# Reading an Antibody Interface on Holo-[acyl-carrier-protein] Synthase

The target is holo-[acyl-carrier-protein] synthase from Bacteria.

Target sequence: MISGHVIGLGCDLCDIARVRGVWERQGDRFLEYTFTPGERAYCLGMRDPVPFLAARFAAKEAVAKAFGTGIGAELGWKSIEVYHGERGEPLVRLDTQGLALLAARGAKGVLLTLSHTDAMAMAVAALVMDPRNQSLV

The binder is an antibody Fv with a heavy chain (HC) and a light chain (LC), each numbered sequentially from its first residue.

Starting design: VH: EVKLVESGGGLVKPGGSLKLSCTASGITSFKQIDSWVRQIPEKRLEWVASISPWGKLLYPDSVKGRFTISRDNVRNILYLQMSSLRSEDTALYYCARRSDFEYWGQGTLVTVSS VL: DIVMTQAAFSNPVTLGTSASISCRSTKSVKFFYGMTPLYWYLQKPGQSPQLLIYQGSTRYSGVPDRFSSSGSGTDFTLRISRVEAEDVGVYYCAQQDDEYATFGGGTKLEIK

Backbone model:
């Protein structure tokens, strides 16, 4: 049987300049609202954090679309944490509510890939039923 | 403990200039937005200037071209240079920190009168 | 240009009862993917404004849970349950967008 059956798929594009404008206007409150402490620590360590923040923003949207819920009461901004594996690959960590939603959908994990240009950040996320050859959540 | 203290207010004639200062302790200006907000006594609050951590300057149309916000990050001082002052600029001027105006000083009074 | 409108006075309230303060904007207060940059401040007599509520409904540190904010789009309400004497003052709503911050005219809380 095919390992890693996709049972949900989402993608999102995020305008880097728009994220920069929001951060410049809202300051640390925007970061605290949207990103986990781990994500903030990682991104703020970069020379220019904004492309990395935008990629995480896109990732959260993409994951929420893959669940079919969008960002909201069942799956909030900080319910979805982007972190990195040993080879630098993007990984998804879910909070307690997110893990319950994952289990309710019959999924074993979430796959994530990220990319960006100077202007746009992009994320693609997939819910997978059998993650034997893929990262677990 | 965060403490903001404004200074530099006073009486000035229309068309004149004045420079306000705000000193801060217990918080740095680095990586946060800083603002000036004014209040006519017993009347509404009006935002008049902000400076972002990266130096972007924002003003409402009512003061654009006449007021300049600046900041000395080393000395932790926020400034408001006011020029071409008008009677409607008479107000108590607060400095306020962070985008949500979390911290406020006690204000410095600017009176524009003949 | 968003205009924030408040009544100048609340209906007078008895200590220990509830008060509601309304704020209306001319355009939807929705900045980025549903994040609501709406704020409430209290200015007690002779004092500077103090932050009560930020980002629509989040209470600032140290603000009692008898203060709450609700609403969305253009209509917002600050509710104060079990009003106390120290709640006297002027309540301001405010919004922010990419370019501007705008305050309402303030609502004076009156106790009967």
């Amino acid at each position: 049987m095919i390992s890693g059956h996709v049972i949900g798929l989402g993608c999102d594009l995020c305008d880097i300049a728009r994220v920069r404008g929001v951060w410049e206007r809202q300051g640390d409150r925007f970061l605290e609202y949207t990103f986990t402490p781990g994500e903030r620590a990682y991104c703020l360590g970069m020379r220019d954090p904004v492309p990395f923040l935008a990629a995480r923003f896109a990732a959260k949207e993409a994951v929420a679309k893959a669940f079919g819920t969008g960002i909201g009461a069942e799956l909030g901004w900080k319910s979805i944490e982007v972190y990195h594996g040993e080879r630098g690959e993007p990984l998804v960590r879910l909070d307690t509510q997110g893990l319950a939603l994952l289990a309710a959908r019959g999924a074993k994990g979430v796959l994530l890939t990220l990319s960006h240009t100077d202007a746009m950040a992009m994320a693609v996320a997939a819910l997978v039923m059998d993650p034997r050859n893929q990262s677990l959540v | 403990e965060v403490k903001l203290v404004e200074s530099g207010g006073g009486l000035v004639k229309p068309g004149g200039s004045l420079k306000l200062s705000c000193t801060a302790s217990g918080i740095t200006s680095f990586k946060q937005i800083d603002s000036w907000v004014r209040q006519i006594p017993e009347k509404r609050l009006e935002w008049v200037a902000s400076i972002s951590p990266w130096g972007k300057l924002l003003y409402p149309d009512s003061v654009k071209g006449r007021f300049t916000i600046s900041r000395d990050n080393v000395r932790n001082i926020l400034y408001l240079q006011m020029s071409s002052l008008r009677s409607e600029d008479t107000a108590l001027y607060y400095c306020a920190r962070r985008s949500d105006f979390e911290y406020w000083g006690q204000g410095t009074l600017v009176t524009v009168s003949s | 240009d968003i205009v924030m409108t408040q009544a100048a006075f609340s209906n007078p309230v008895t200590l220990g009862t509830s008060a509601s303060i309304s704020c209306r904007s001319t355009k939807s207060v929705k900045f980025f993917y549903g994040m609501t940059p709406l704020y409430w401040y209290l200015q007690k007599p002779g004092q500077s404004p103090q932050l009560l509520i930020y980002q629509g409904s989040t209470r600032y540190s140290g603000v009692p849970d008898r203060f709450s904010s609700s609403g969305s789009g253009t209509d917002f309400t600050l509710r104060i349950s079990r009003v106390e004497a120290e709640d006297v003052g002027v309540y301001y709503c405010a919004q922010q967008d990419d370019e501007y911050a705008t305050f309402g005219g303030g609502t004076k809380l009156e106790i009967k």

The structures and binding effects described here are all computed; none has been measured.

## CDR-H2 and the target's Glu24

What happens when HC Ser52→Ala trims a small polar side chain in CDR-H2?

Prediction: the modelled interface deteriorates, so the starting design remains the parent. HC Ser52 packs against the target's Glu24, while the model does not settle on a position for Ala52. The likely cost is the serine's hydroxyl, a polar group suited to a charged neighbor.

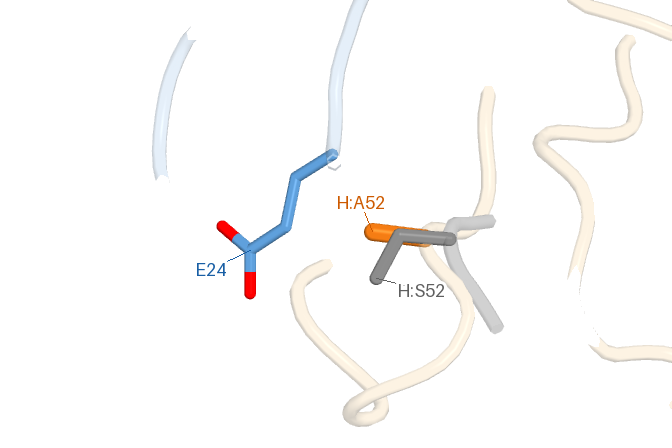
HC Ser52→Ala near the target's Glu24, with the old side chain gray, the new one orange and the target blue; the variant is laid onto the earlier design's pose. Each close-up shows one of several predicted models, with close polar atoms joined by dashes; the description keeps to bonds found in a majority of the models.

## CDR-H1 over Gly27 and Asp28

Can HC Gln32→Asp, a swap in CDR-H1, change how that loop meets the target?

Prediction: this swap is favored by the calculation, and Asp32 is carried into the new parent. HC Gln32 has no lasting target contact. HC Asp32 packs on the target's Gly27 and Asp28, and its side chain hydrogen-bonds to Asp28's backbone. That bond probably outweighs the nearby like charge of Asp28 itself.

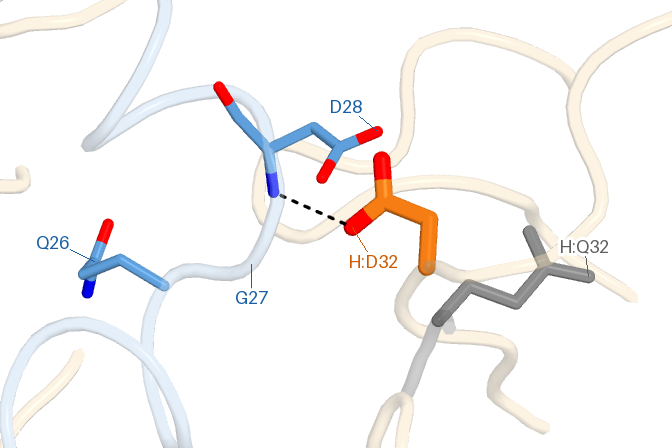
HC Gln32→Asp beside the target's Gln26, Gly27 and Asp28.

What if the same position loses its side chain, in HC Asp32→Gly + LC Tyr54→Ile, the second swap lying in the light-chain framework?

Prediction: a large loss, and the parent stands. HC Asp32 gives up its contacts with Gly27 and Asp28, and LC Tyr54 gives up its packing on the target's Arg29. Neither replacement is placed with confidence. Glycine has no side chain to hydrogen-bond with, which may explain part of the loss, but the two swaps cannot be separated.

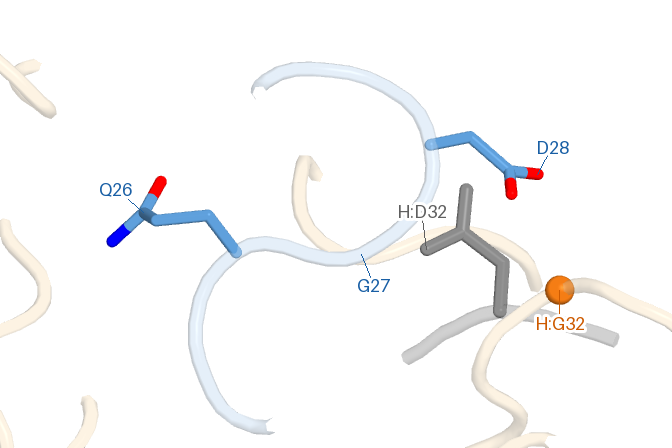
HC Asp32→Gly beside the target's Gln26, Gly27 and Asp28.

## CDR-H3 and the target's Arg29

Does HC Asp100→Leu + LC Tyr39→Phe, which removes a charge from CDR-H3 and a hydroxyl from CDR-L1, keep the interface intact?

Prediction: the pair is strongly disfavored and is dropped. HC Asp100 both packs on and forms a salt bridge with the target's Arg29; Leu100 only packs. LC Tyr39 hydrogen-bonds to the target's Gln26, and Phe39 makes no steady contact. Losing polar partners on both chains is a plausible cause, though the shares are unknown.

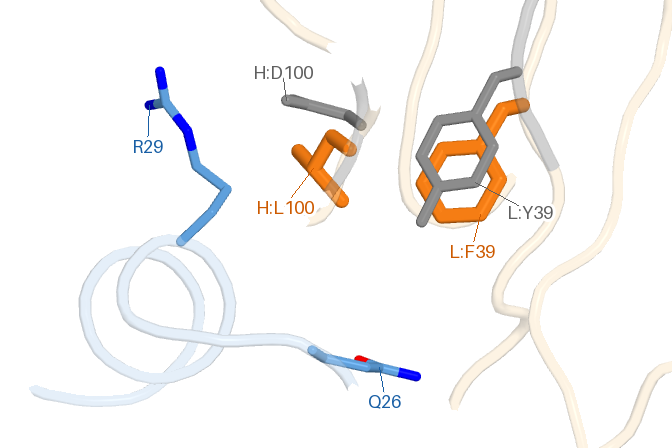
HC Asp100→Leu and LC Tyr39→Phe near the target's Gln26 and Arg29.

If charge is what matters there, does HC Lys56→Ile + HC Asp100→Glu fare differently, with a CDR-H2 lysine replaced as well?

Prediction: this round is also badly damaging, and the parent is unchanged. HC Lys56 packs on the target's Glu24, and HC Asp100 holds its salt bridge with Arg29. Neither new side chain has a reliable position. Glutamate keeps the negative charge but is longer, so size may matter too; the lysine's removal could equally be responsible.

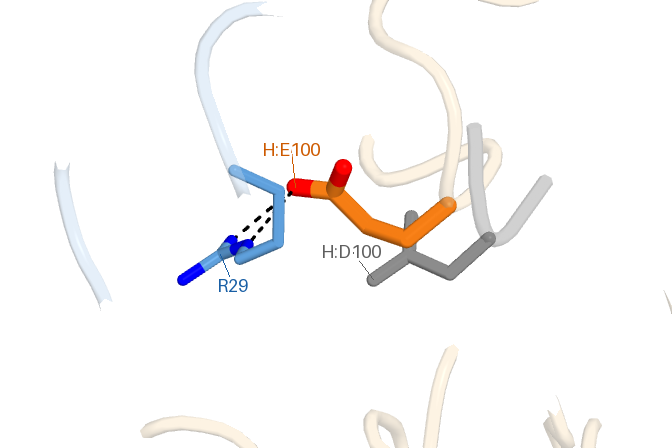
HC Asp100→Glu near the target's Arg29.

## CDR-L1 against the target's hydrophobic side chains

How does the light chain respond to LC Met35→Ile + LC Gln96→Ser, one swap in CDR-L1 and one in CDR-L3?

Prediction: the pair is tolerated, with no clear change, and is not carried forward. LC Ile35 keeps Met35's packing on the target's Phe30 and Tyr33 but loses Gln26. LC Gln96 hydrogen-bonds to and packs on Arg25, whereas Ser96 only grazes Gln26. Isoleucine is still hydrophobic, which probably helps it stand in for methionine.

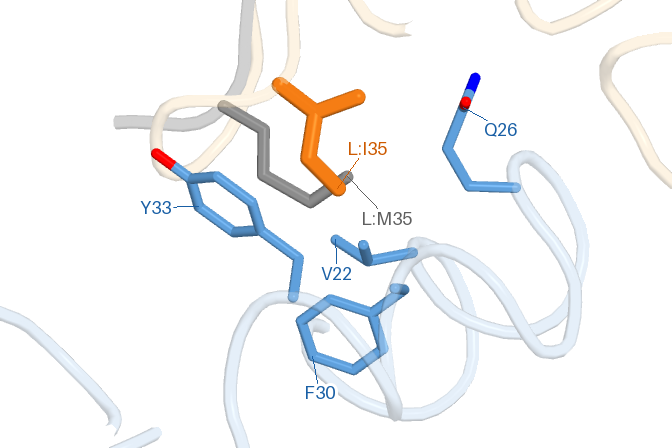
LC Met35→Ile near the target's Val22, Gln26, Phe30 and Tyr33.

Can all three loops involved absorb added acid, in HC Lys56→Glu + HC Ser99→Glu + LC Tyr33→Asp?

Prediction: the modelled interface deteriorates severely, and the parent stands. HC Lys56 packs on Glu24, HC Ser99 hydrogen-bonds to the backbone of the target's Gln26, and LC Tyr33 packs on Cys14, Val19 and Phe57. None of the three acids finds a dependable pose. An acid suits neither a glutamate nor a hydrophobic patch, but the blame cannot be divided.

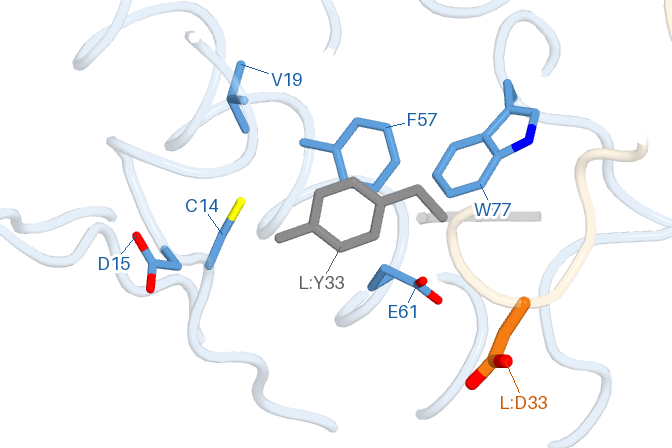
LC Tyr33→Asp near the target's Cys14, Asp15, Val19, Phe57, Glu61 and Trp77, laid onto the earlier design's pose.

## Across both chains

Could a larger polar side chain serve in CDR-H2, as in HC Ser52→His?

Prediction: a plain loss, so serine stays. In the parent, HC Ser52 packs on and hydrogen-bonds to the target's Glu24. His52 instead hydrogen-bonds to Glu24's backbone, and HC Lys56 loses its packing on the same glutamate. Histidine's bulk may be what disturbs this patch.

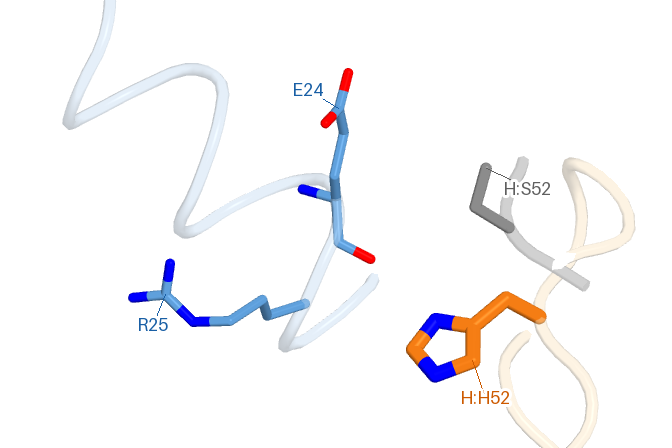
HC Ser52→His near the target's Glu24 and Arg25.

What does HC Asp32→Val + LC Phe32→Asn do, exchanging polar for hydrophobic in CDR-H1 and the reverse in CDR-L1?

Prediction: the calculation strongly disfavors it, and the parent remains. HC Asp32 loses its contacts with Gly27 and Asp28; LC Phe32 loses its packing on the target's Arg18 and Val22. Neither newcomer is confidently placed. Each swap appears to put the wrong polarity in its spot, though only their joint effect is known.

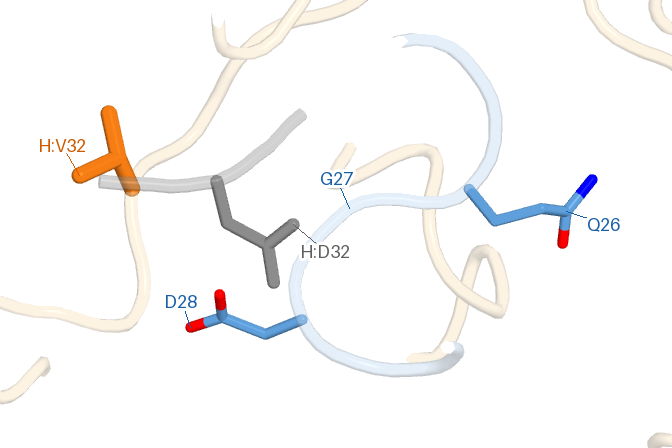
HC Asp32→Val beside the target's Gln26, Gly27 and Asp28, laid onto the earlier design's pose.

Does LC Tyr60→Leu, in CDR-L2, matter to the interface?

Prediction: it is tolerated, leaving the interface about even, and Tyr60 is retained. Both tyrosine and leucine make only marginal contact with the target's Arg29. With so little touching before or after, a small effect is unsurprising.

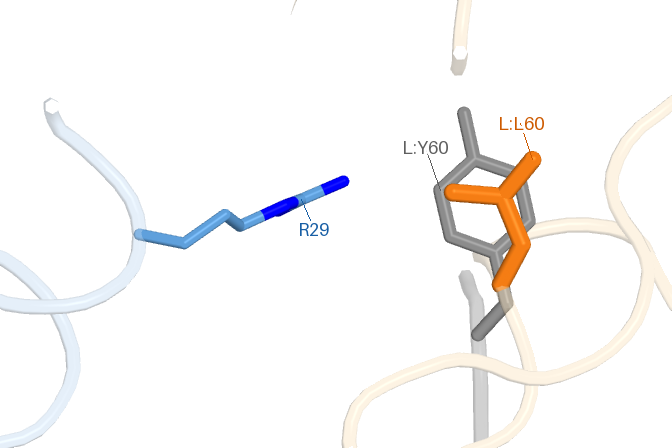
LC Tyr60→Leu near the target's Arg29.

How does the interface take HC Leu58→Trp + HC Ser99→Gln + LC Met35→Ser, spread over CDR-H2, CDR-H3 and CDR-L1?

Prediction: a large loss, and none of the three is kept. HC Leu58 packs on the target's Arg25, HC Ser99 bonds to Gln26's backbone, and LC Met35 packs on Gln26, Phe30 and Tyr33. The model places none of the replacements securely. Changes of size and polarity may both contribute, but the round isolates neither.

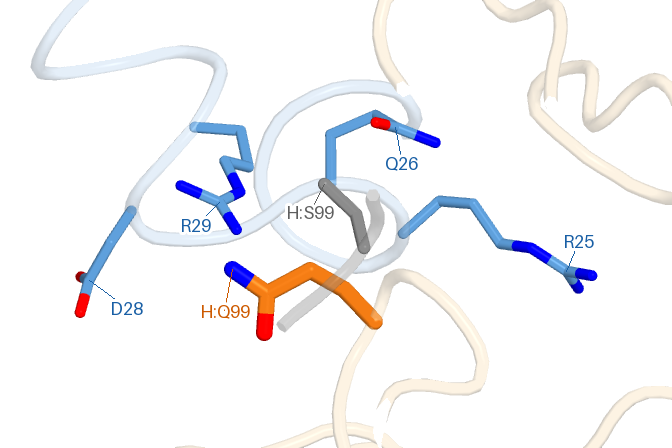
HC Ser99→Gln near the target's Arg25, Gln26, Asp28 and Arg29.

## CDR-L1 again

What do two leucines do in CDR-L1, through LC Tyr33→Leu + LC Pro37→Leu?

Prediction: the pair is advantageous, and both leucines enter the new parent. LC Leu33 packs on the target's Phe30, Phe57 and Trp77, and its backbone hydrogen-bonds to the target's Tyr33 and Trp77. LC Leu37 packs on Gln26, which Pro37 hardly reaches. Leucine's hydrophobic side chain likely suits the aromatic cluster, though the gain belongs to the pair.

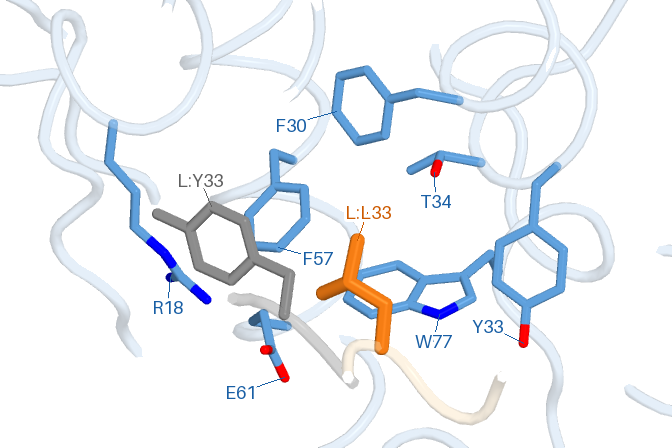
LC Tyr33→Leu near the target's Arg18, Phe30, Tyr33, Thr34, Phe57, Glu61 and Trp77.

Will HC Asp32→His + LC Phe32→Met + LC Tyr54→Glu hold the interface together?

Prediction: it is severely damaging, and the parent is kept. LC Met32 still packs on the target's Val22, and LC Glu54 even gains a salt bridge with Arg29. HC His32, however, has no steady contact, and HC Ser52 loses its contacts with Glu24. These losses may outweigh the new salt bridge, but no single swap can be blamed.

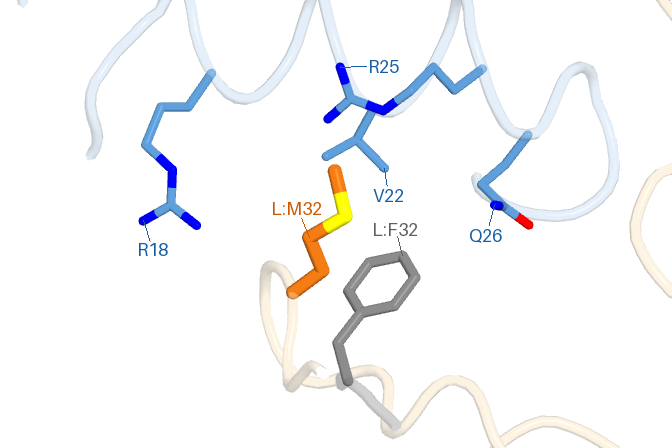
LC Phe32→Met near the target's Arg18, Val22, Arg25 and Gln26.

## The heavy-chain loops together

What follows from moving charges with HC Ser52→Lys + HC Arg98→Glu, in CDR-H2 and CDR-H3?

Prediction: another large loss, leaving the parent in place. HC Ser52 packs on and hydrogen-bonds to Glu24, and HC Arg98 forms a salt bridge with the target's Glu32. Neither replacement has a trustworthy pose. Glutamate at 98 would face a like charge at Glu32, a probable penalty, while the lysine's share stays unknown.

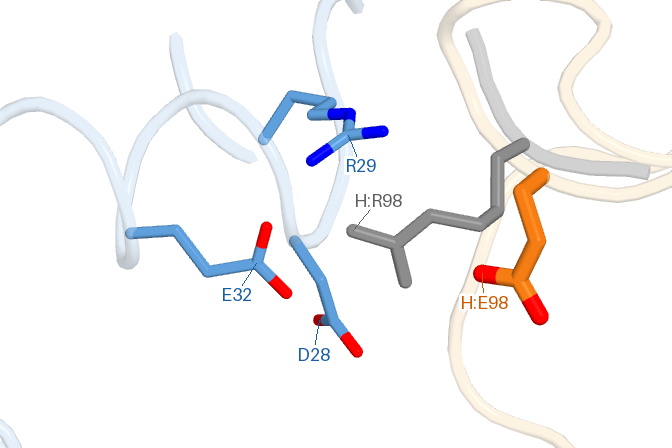
HC Arg98→Glu near the target's Asp28, Arg29 and Glu32, laid onto the earlier design's pose.

Can smaller side chains serve in HC Ile33→Val + HC Trp54→Ser + LC Met35→Ile, touching CDR-H1, CDR-H2 and CDR-L1?

Prediction: a gain, and all three swaps join the new parent. HC Trp54 packs on the target's Arg20, Trp23, Glu24 and Val50; Ser54 keeps only Trp23 but hydrogen-bonds to Glu24. HC Pro53 now packs on Trp23, and HC Arg98 adds a salt bridge with Asp28. LC Ile35 retains packing on Tyr33, while HC Val33 touches its neighbors only lightly. The new polar contacts may help, but credit is shared.

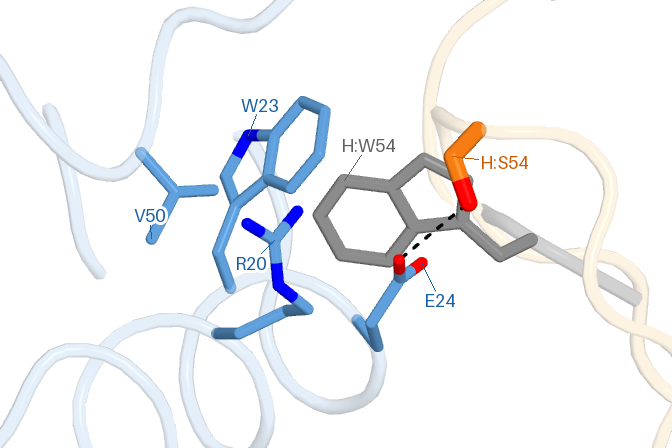
HC Trp54→Ser near the target's Arg20, Trp23, Glu24 and Val50.

## CDR-H3, CDR-L3 and the edge of CDR-L1

Are the side chains needed in HC Ser99→Gly + LC Gln96→Leu + LC Tyr100→Gly, in CDR-H3 and CDR-L3?

Prediction: the modelled interface deteriorates, and the parent stands. HC Ser99 and LC Gln96 each lose a hydrogen bond to the target's Gln26, the first to its backbone. LC Tyr100 loses a bond from its own backbone to Arg25. Neither glycine nor leucine has a polar side chain to replace the first two, a likely but unseparated cause.

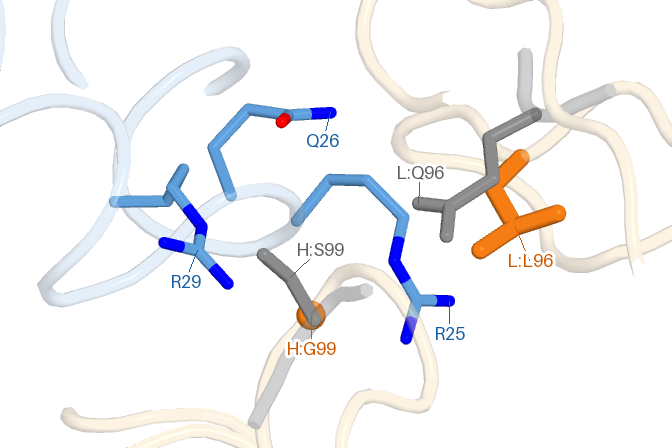
HC Ser99→Gly and LC Gln96→Leu near the target's Arg25, Gln26 and Arg29.

Does a positive charge in CDR-L1 count for anything in LC Thr36→Lys?

Prediction: it is tolerated, with no real change, and Thr36 stays. Neither threonine nor lysine makes a steady target contact, which fits the flat result.

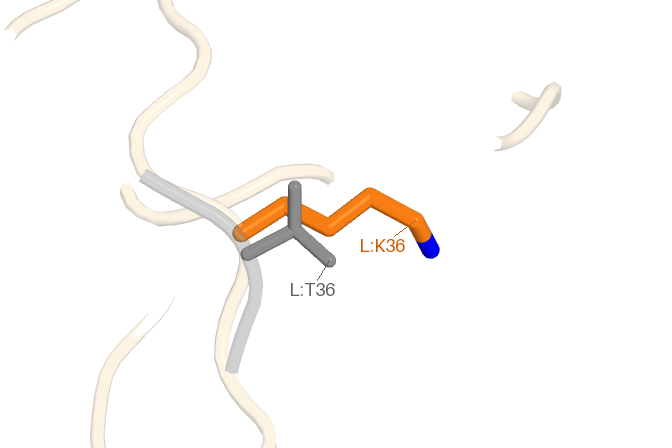
LC Thr36→Lys, with no target residue close enough to be drawn.

## The best design and what the target wants

The best design carries HC Gln32→Asp, HC Ile33→Val, HC Trp54→Ser, LC Tyr33→Leu, LC Met35→Ile and LC Pro37→Leu. It is predicted to be far better than the start.

Final design: VH: EVKLVESGGGLVKPGGSLKLSCTASGITSFKDVDSWVRQIPEKRLEWVASISPSGKLLYPDSVKGRFTISRDNVRNILYLQMSSLRSEDTALYYCARRSDFEYWGQGTLVTVSS VL: DIVMTQAAFSNPVTLGTSASISCRSTKSVKFFLGITLLYWYLQKPGQSPQLLIYQGSTRYSGVPDRFSSSGSGTDFTLRISRVEAEDVGVYYCAQQDDEYATFGGGTKLEIK

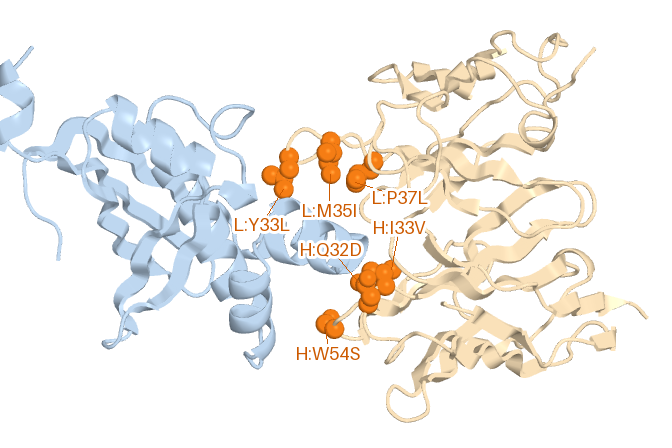
The whole final complex, target pale blue and binder pale orange, with the side chains that differ from the start as orange spheres.

The predictions favor a heavy chain that meets the target's helix with small or charged polar side chains. The clearest evidence is at HC 32, where aspartate wins on its own; glycine, valine and histidine all appear in losing combinations. HC 52 favors serine: alanine and histidine each lose alone, and lysine loses in company. HC Ser54 also fits beside Glu24, within a winning trio.

In CDR-H3, the model favors HC Asp100 opposite Arg29, HC Arg98 near Asp28 and Glu32, and HC Ser99 against Gln26's backbone. Every replacement tried at these positions lost, but always alongside other swaps, so this advice is less certain.

The light chain is expected to do best with hydrophobic side chains at 32, 33 and 35, facing Val22, Phe30, Tyr33, Phe57 and Trp77. Leucine at 33 and isoleucine at 35 both belong to winning groups; polar replacements at all three positions appear only in large losses. LC Tyr39 and LC Tyr54 also look worth keeping, with the same caution about combined swaps. LC 36 and LC 60 appear freer to vary.

What the predictions advise against is acid beside Glu24 or Glu32, polar groups in the hydrophobic patch, and the assumption that one new contact repays several lost ones.